# Recognition of calpastatin by an antibody Fv

Target, calpastatin: MKSHNLERYISAQKSVYQTALGELKSGKKQSHWMWYIFPQIQGLGYTEISKRYAIEDLEEAAEYLQHRMLGPRLILLSHVLLSLETNDAHKIFGSPDDLKLKSCMTLFSHVPGADPVFELVLKKFFNGLKDHITLKILNLQNQN

Starting Fv, numbered sequentially along each chain: VH: QITLKESGPTLVKPTQTLTLTCTVSGFDSVNLLVHWIRQPPGKALEWLGVISLVVFKAYNAAFMSRLTITKDNSKNQVVLTMNNMDPVDTATYYCARTDIDNPDDFYWGQGTLVTVSS VL: DIQMTQSPSSLSASVGDRVTITCKASQDINKDVAWYQQKPGKAPKLLIYDASKRKTGVPDRFSGSGYGTDFTFTISSLQPEDIATYFCQQLYRMRQTFGQGTKLEIK

This is the structural model for those sequences.
């Protein structure tokens, strides 16, 4: 039985969530919060912070979506992205955070029973294409 | 001031559909979550489901096949619909609200007893 | 589902006694437990959240502790008005589950 420490996201989001929500509503990310708000699968980043806030596997991603705060927040922020007039993730996030969004949406769209919003974000901003590196990592984990 | 009030029938016959309405005052519809929770007489509380005033919903899998939660934002109402009622569904039904940013701070309605009998 | 196993199911104690009620979660839920008091015919009243934090207006005799899977609720000196059913709630997931309750009576 595996225990996931989602508290790291709760603690990090306490100071940045309202800022992230406001910046996304305005259509432009302007501060540093990507790892805490749109987490990605482990194995993509090389920095201490990217490793600390990486999602370990699909089981942790599922626990993240089922979490009373983290799940609703991610779904809400994804709907905010859908409401924006632009279809250009680079205009919103810049580089490389636009690709981090793609990686995040790919990961969470693969959780069984996940909200369809994650695939809708991929359709709107990335022509429905998924992050192949994320898919490769998930496939390797599934071979365990 | 946050207020919640459940309304609907207090007696339902077996096989009929229960419809309960929760009228909710609220500040921030984006963050608002409304839960339905029931308590059979002398038994533990059972969580039925939740809806946000945006698009988020979640249901207890044990009730999913006969339970629907909907909303009417113009009336600040959340509606519970539960098909194929049975005497074991006799319970006090509560609506309760939380906020995504304060998810442990439940505001409970007064509850309404629904009796299912012929 | 995260199961919350509460004990005892009932308890009889005298005014001034220390009362202890426990809940065990079927998986690690961090500190995401609340404790409620419920009197007959009334909605539940929140006493303790985050395992150990007292809601505003709740008397000091009510306390909670625990982390992970094992949680304890305590009334340090039982008062006559404390006759009620008490239960725990896990708040780790959006789908909540509740303990079966402890009916507290005064001798």
């Amino acid at each position: 039985m595996k225990s996931h420490n989602l508290e790291r996201y709760i603690s990090a989001q306490k100071s940045v969530y309202q800022t992230a929500l406001g910046e996304l509503k305005s259509g432009k990310k302007q501060s540093h919060w990507m790892w805490y708000i749109f987490p990605q699968i482990q194995g993509l980043g090389y920095t201490e912070i990217s490793k600390r806030y990486a999602i370990e596997d699909l089981e942790e991603a599922a626990e993240y979506l089922q979490h009373r705060m983290l799940g609703p927040r991610l779904i809400l922020l994804s709907h905010v992205l859908l409401s924006l007039e632009t279809n250009d993730a680079h205009k919103i996030f810049g580089s490389p955070d636009d690709l981090k969004l793609k990686s995040c949406m790919t990961l969470f769209s693969h959780v069984p029973g996940a909200d369809p919003v994650f695939e809708l974000v991929l359709k709107k901003f990335f022509n429905g294409l998924k992050d192949h590196i994320t898919l490769k990592i998930l496939n390797l984990q599934n071979q365990n | 001031q946050i207020t919640l009030k459940e309304s609907g029938p207090t007696l339902v016959k077996p096989t009929q559909t229960l419809t309960l309405t929760c009228t909710v005052s609220g500040f921030d519809s984006v963050n608002l979550l409304v839960h339905w929770i029931r308590q059979p007489p002398g038994k533990a509380l059972e969580w039925l489901g939740v809806i946000s005033l945006v698009v988020f919903k979640a249901y207890n899998a044990a009730f999913m096949s006969r339970l629907t939660i909907t909303k009417d934002n113009s009336k600040n109402q959340v509606v519970l619909t539960m098909n194929n009622m049975d005497p074991v569904d006799t319970a006090t039904y509560y609506c309760a609200r939380t906020d995504i940013d304060n998810p442990d701070d439940f505001y409970w309605g007064q509850g309404t007893l629904v009796t299912v009998s012929s | 589902d995260i199961q919350m196993t509460q004990s005892p199911s009932s308890l009889s104690a005298s005014v001034g006694d220390r009362v202890t009620i426990t809940c065990k979660a079927s998986q690690d839920i961090n500190k995401d437990v609340a404790w409620y008091q419920q009197k007959p015919g009334k909605a539940p009243k929140l006493l303790i959240y985050d395992a150990s934090k007292r809601k505003t207006g709740v008397p000091d005799r009510f306390s909670g502790s625990g982390y992970g899977t094992d949680f304890t609720f305590t009334i340090s000196s039982l008062q006559p008005e404390d006759i009620a059913t008490y239960f725990c709630q896990q708040l780790y997931r959006m789908r909540q589950t509740f303990g079966q309750g402890t009916k507290l009576e005064i001798k």

All structures and binding outcomes described here were computed, not measured.

## Candidate 1

Light-chain D32G, L91I and R93N together were predicted to destabilize the complex, so the starting design remained the template. Light-chain Gly32 lost the salt bridge to target Arg68, and light-chain Asn93 lost both the bridge to target Glu63 and the hydrogen bond to target Gln66. Light-chain Ile91 kept its backbone bond to target Arg68. The missing charge pairs probably contributed.

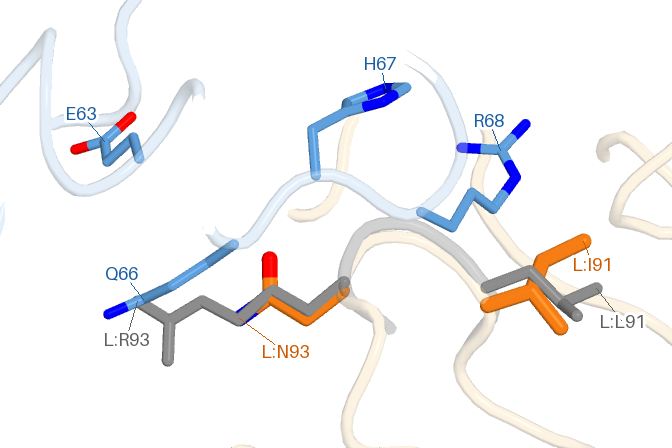
Light-chain R93N and L91I, old side chains gray and new ones orange, with target Glu63, Gln66 and Arg68 in blue. The close-ups each come from a single predicted structure, whose polar contacts are dashed; the discussion ignores those that don't recur across predictions.

## Candidate 2

Heavy-chain N31P with light-chain D32E and Y92N ranked worse than the template. Light-chain Glu32 still paired with target Arg68, but light-chain Asn92 lost tyrosine's packing against target His67 and its backbone bond to Arg68. The bridge to target Glu63 also disappeared, while heavy-chain position 31 had little contact to lose. No single mutation could be blamed.

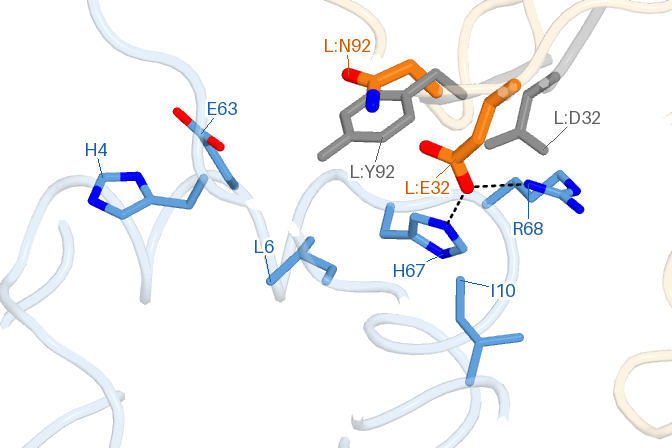
Light-chain Y92N and D32E with target Glu63, His67 and Arg68.

## Candidate 3

Heavy-chain D101N was expected to enhance affinity and entered the template. Aspartate had formed a salt bridge with target Arg73 and a hydrogen bond to target Gln18. Asparagine instead hydrogen-bonded to Arg73 and lay against target Tyr17. A neutral amide sheds water more easily than a carboxylate, which may have outweighed the lost charge pair.

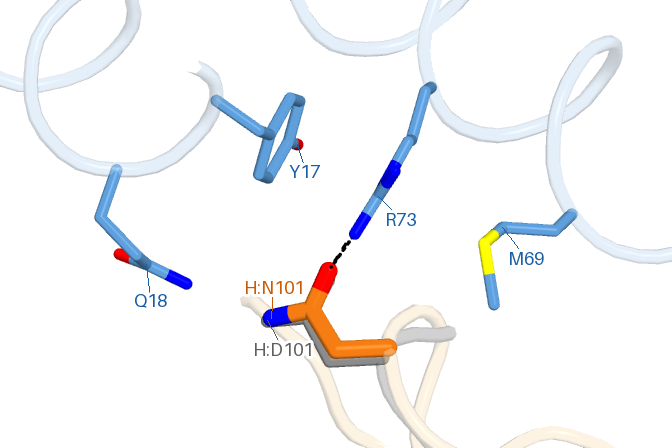
Heavy-chain D101N with target Tyr17, Gln18 and Arg73.

## Candidate 4

Combining heavy-chain D104G with light-chain L91D left predicted affinity about the same, and neither was kept. Glycine gave up the salt bridge to target Arg68, while the new light-chain aspartate formed one. The acidic partner had effectively moved between chains, with no evident benefit.

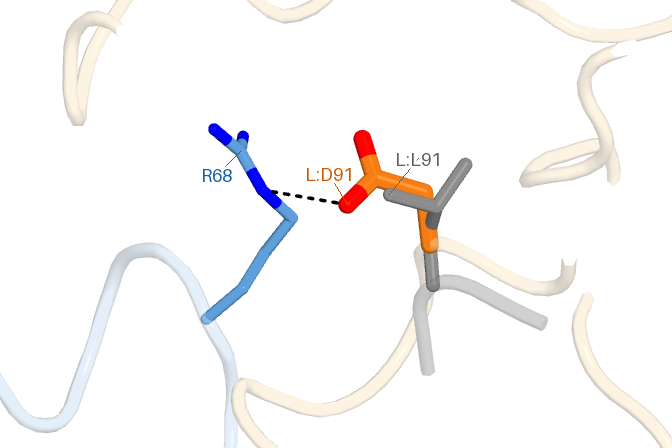
Light-chain L91D with target Arg68.

## Candidate 5

Heavy-chain V55P and F56W with light-chain M94I brought a predicted gain and were carried forward. Like their predecessors, heavy-chain Pro55 met target His79, and heavy-chain Trp56 covered target Pro72 and Ile75. Light-chain Ile94 retained its backbone bond to target Gln66 and added packing there. A closer nonpolar fit was plausible, but this candidate alone could not divide the credit.

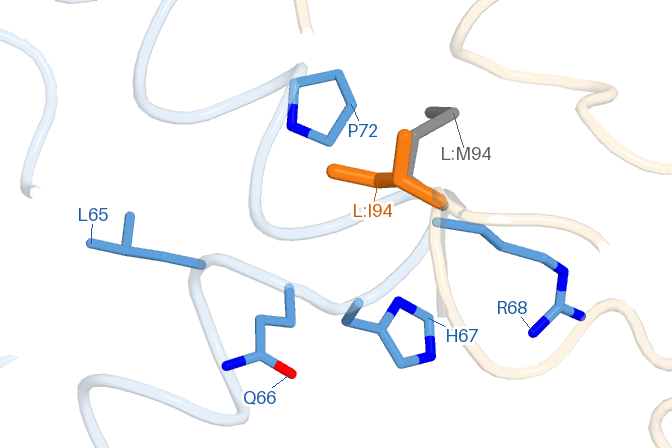
Light-chain M94I with target Gln66, Arg68 and Pro72.

## Candidate 6

Heavy-chain I100W was expected to give a weaker binder and was dropped. Isoleucine had nestled against target Pro72, Arg73 and Leu76; tryptophan kept Pro72 and Leu76 but lost Arg73. The broad, rigid ring may have fitted this site less well than a compact, branched side chain.

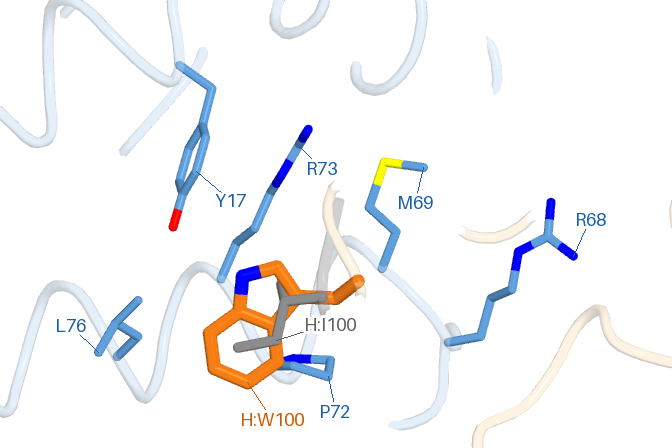
Heavy-chain I100W with target Pro72, Arg73 and Leu76.

## Candidate 7

The heavy-chain reversion W56F produced a predicted loss, so tryptophan stayed. Both rings contacted target Pro72 and Ile75, suggesting that tryptophan's advantage lay in covering the same partners more fully. This comparison isolated a useful part of candidate 5.

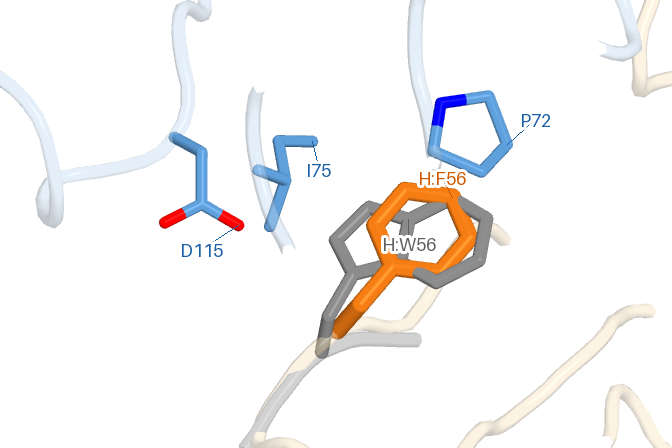
Heavy-chain W56F with target Pro72, Ile75 and Asp115.

## Candidate 8

Heavy-chain D104L with light-chain R93N ranked about level with the template, which was retained. Leucine abandoned the salt bridge to target Arg68, and asparagine still rested against target Gln66 but without arginine's hydrogen bond. Either these polar contacts were worth little here, or the mutations had offsetting effects.

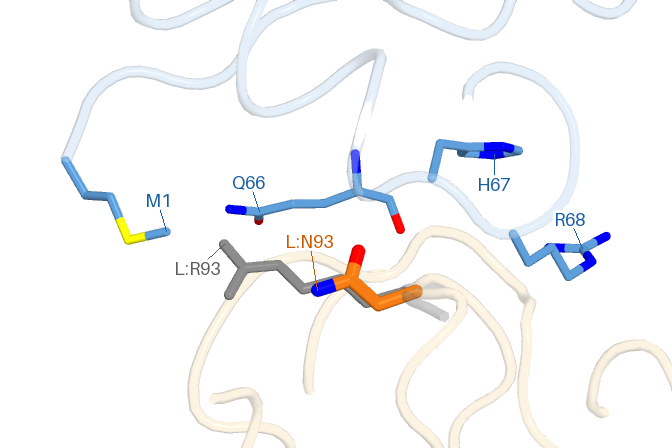
Light-chain R93N with target Gln66, His67 and Arg68.

## Candidate 9

Heavy-chain V30I and light-chain N30Y were jointly predicted to stabilize the complex, and both joined the template. Isoleucine kept valine's contact with target Leu76. Tyrosine lost asparagine's hydrogen bond to target Glu7 and only grazed target His4 and Asn5. Elsewhere, the backbone of heavy-chain Pro55 gained a hydrogen bond to target His79, so the benefit may have been partly indirect.

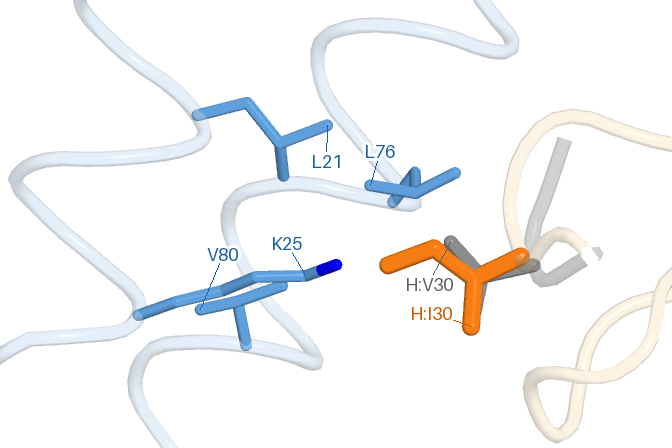
Heavy-chain V30I with target Leu21, Leu76 and Val80.

## Candidate 10

On its own, heavy-chain D104G ranked better and was adopted. The salt bridge to target Arg68 vanished, as did packing by heavy-chain Pro103 against target Arg68 and Met69, so the contacts did not explain the gain. Glycine may have relaxed the loop. Its neutral showing in candidate 4 had involved a different template and a companion mutation.

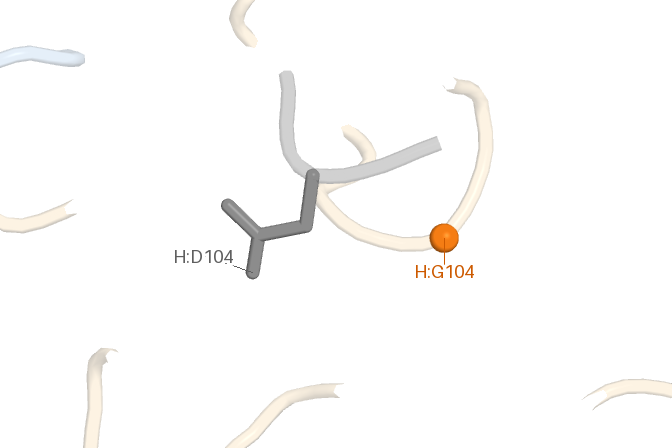
Heavy-chain D104G, with the old binder laid onto the new pose and no target residue near enough to draw.

## Candidate 11

Light-chain L91V made little difference to predicted affinity and was not retained. Valine, like leucine, lay against target Arg68, and it added a backbone hydrogen bond there. Light-chain Asp32 also regained a salt bridge to that arginine, yet these extra polar contacts brought no clear advantage.

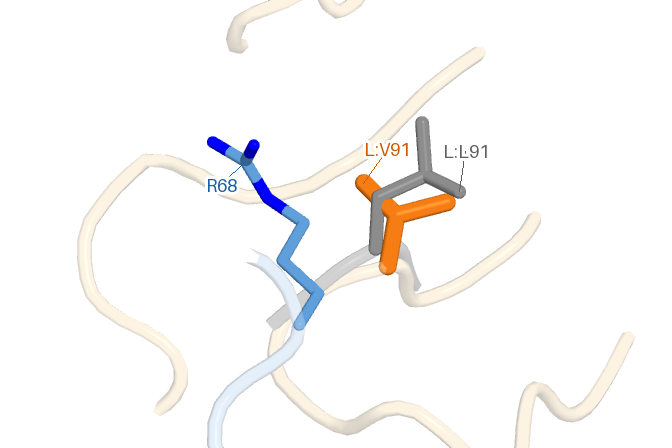
Light-chain L91V with target Arg68.

## Candidate 12

With light-chain Y30T, expected affinity was essentially unchanged, and the template stood. Tyrosine, which in this template hydrogen-bonded to the backbone of target His4, gave way to a threonine resting against target Glu7. The site appeared to accept either arrangement without requiring an aromatic ring.

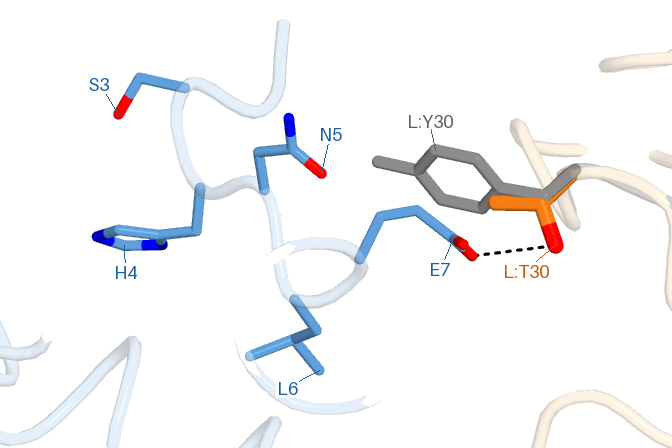
Light-chain Y30T with target His4 and Glu7.

## Candidate 13

Heavy-chain N31D and W56F with light-chain L91D were expected to reduce affinity and were discarded. Heavy-chain Asp31 preserved the hydrogen bond to target Tyr17, and light-chain Asp91 gained a salt bridge to target Arg68. Heavy-chain Phe56, however, held target Ile75 but lost Pro72. Given candidate 7, the smaller ring was a likely contributor, although the acids' effects remained unresolved.

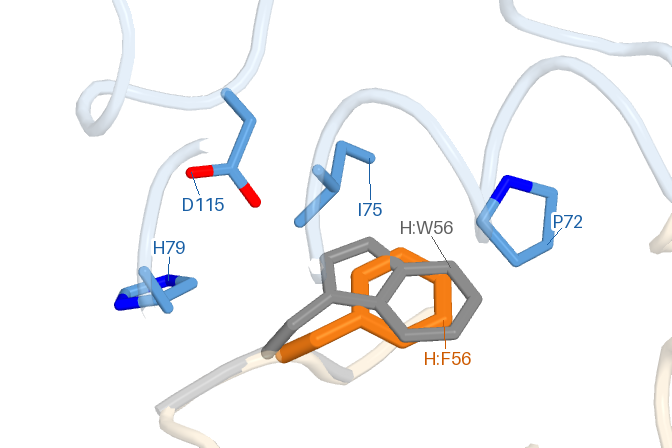
Heavy-chain W56F with target Pro72, Ile75 and His79.

## Candidate 14

Heavy-chain W56L ranked worse, leaving the template intact. Leucine still reached target Pro72 and Ile75 but, like phenylalanine, offered less surface than tryptophan. Nonpolar character alone seemed insufficient at this patch of helix.

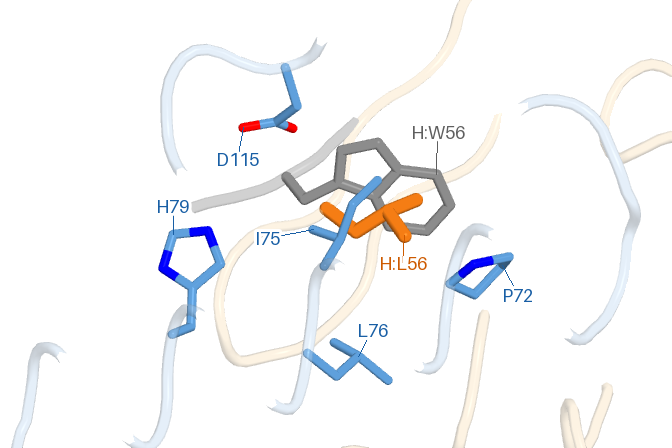
Heavy-chain W56L with target Pro72, Ile75 and Leu76.

## Candidate 15

Heavy-chain P55E and N101G with light-chain Y92F gave a predicted loss and were set aside. Heavy-chain Glu55 lost contact with target His79, and heavy-chain Gly101 could neither pack against target Tyr17 nor keep the hydrogen bond to target Arg73. Light-chain Phe92 preserved tyrosine's contacts with target His67 and Arg68, making the heavy-chain mutations the likelier causes.

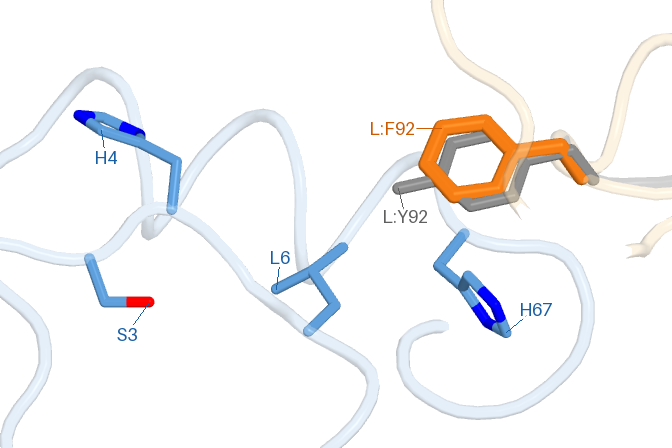
Light-chain Y92F with target His4, Leu6 and His67.

## The final design

Candidate 10 was the best overall and ranked far better than the starting Fv. It carried heavy-chain V30I, V55P, F56W, D101N and D104G, with light-chain N30Y and M94I.

Final sequence: VH: QITLKESGPTLVKPTQTLTLTCTVSGFDSINLLVHWIRQPPGKALEWLGVISLVPWKAYNAAFMSRLTITKDNSKNQVVLTMNNMDPVDTATYYCARTDINNPGDFYWGQGTLVTVSS VL: DIQMTQSPSSLSASVGDRVTITCKASQDIYKDVAWYQQKPGKAPKLLIYDASKRKTGVPDRFSGSGYGTDFTFTISSLQPEDIATYFCQQLYRIRQTFGQGTKLEIK

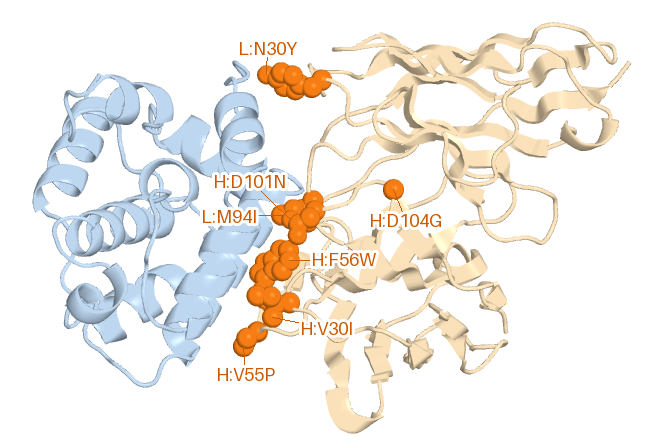
The final complex, with the target pale blue, the binder pale orange and side chains that differ from the start as orange spheres.

## What the predictions favored

The predictions favored nonpolar coverage of the target helix bearing Pro72, Ile75, Leu76 and His79, with size matched to each site. Heavy-chain position 56 preferred broad tryptophan over phenylalanine or leucine, whereas heavy-chain position 100 preferred compact isoleucine over tryptophan. Heavy-chain Val54 and Pro55 extended this coverage, and heavy-chain Ile30 met target Leu21 in the final model.

Two heavy-chain acids were better replaced despite their salt bridges. Position 101 favored a neutral amide beside target Tyr17 and Arg73, and position 104 favored glycine. An acid at light-chain position 91, tried only in combinations, never came with a predicted gain.

The light chain held target Gln66 through Arg68, using backbone hydrogen bonds from its Tyr92 and Ile94. An aromatic ring at light-chain position 92 preserved packing against target His67, while light-chain positions 30 and 91 tolerated threonine and valine, respectively.

The clearest changes to avoid were shrinking heavy-chain Trp56 and putting a bulky ring in place of heavy-chain Ile100. Combined mutations also argued, less firmly, against glutamate at heavy-chain position 55, glycine at heavy-chain position 101, loss of the ring at light-chain position 92, and removal of light-chain Asp32 and Arg93 together.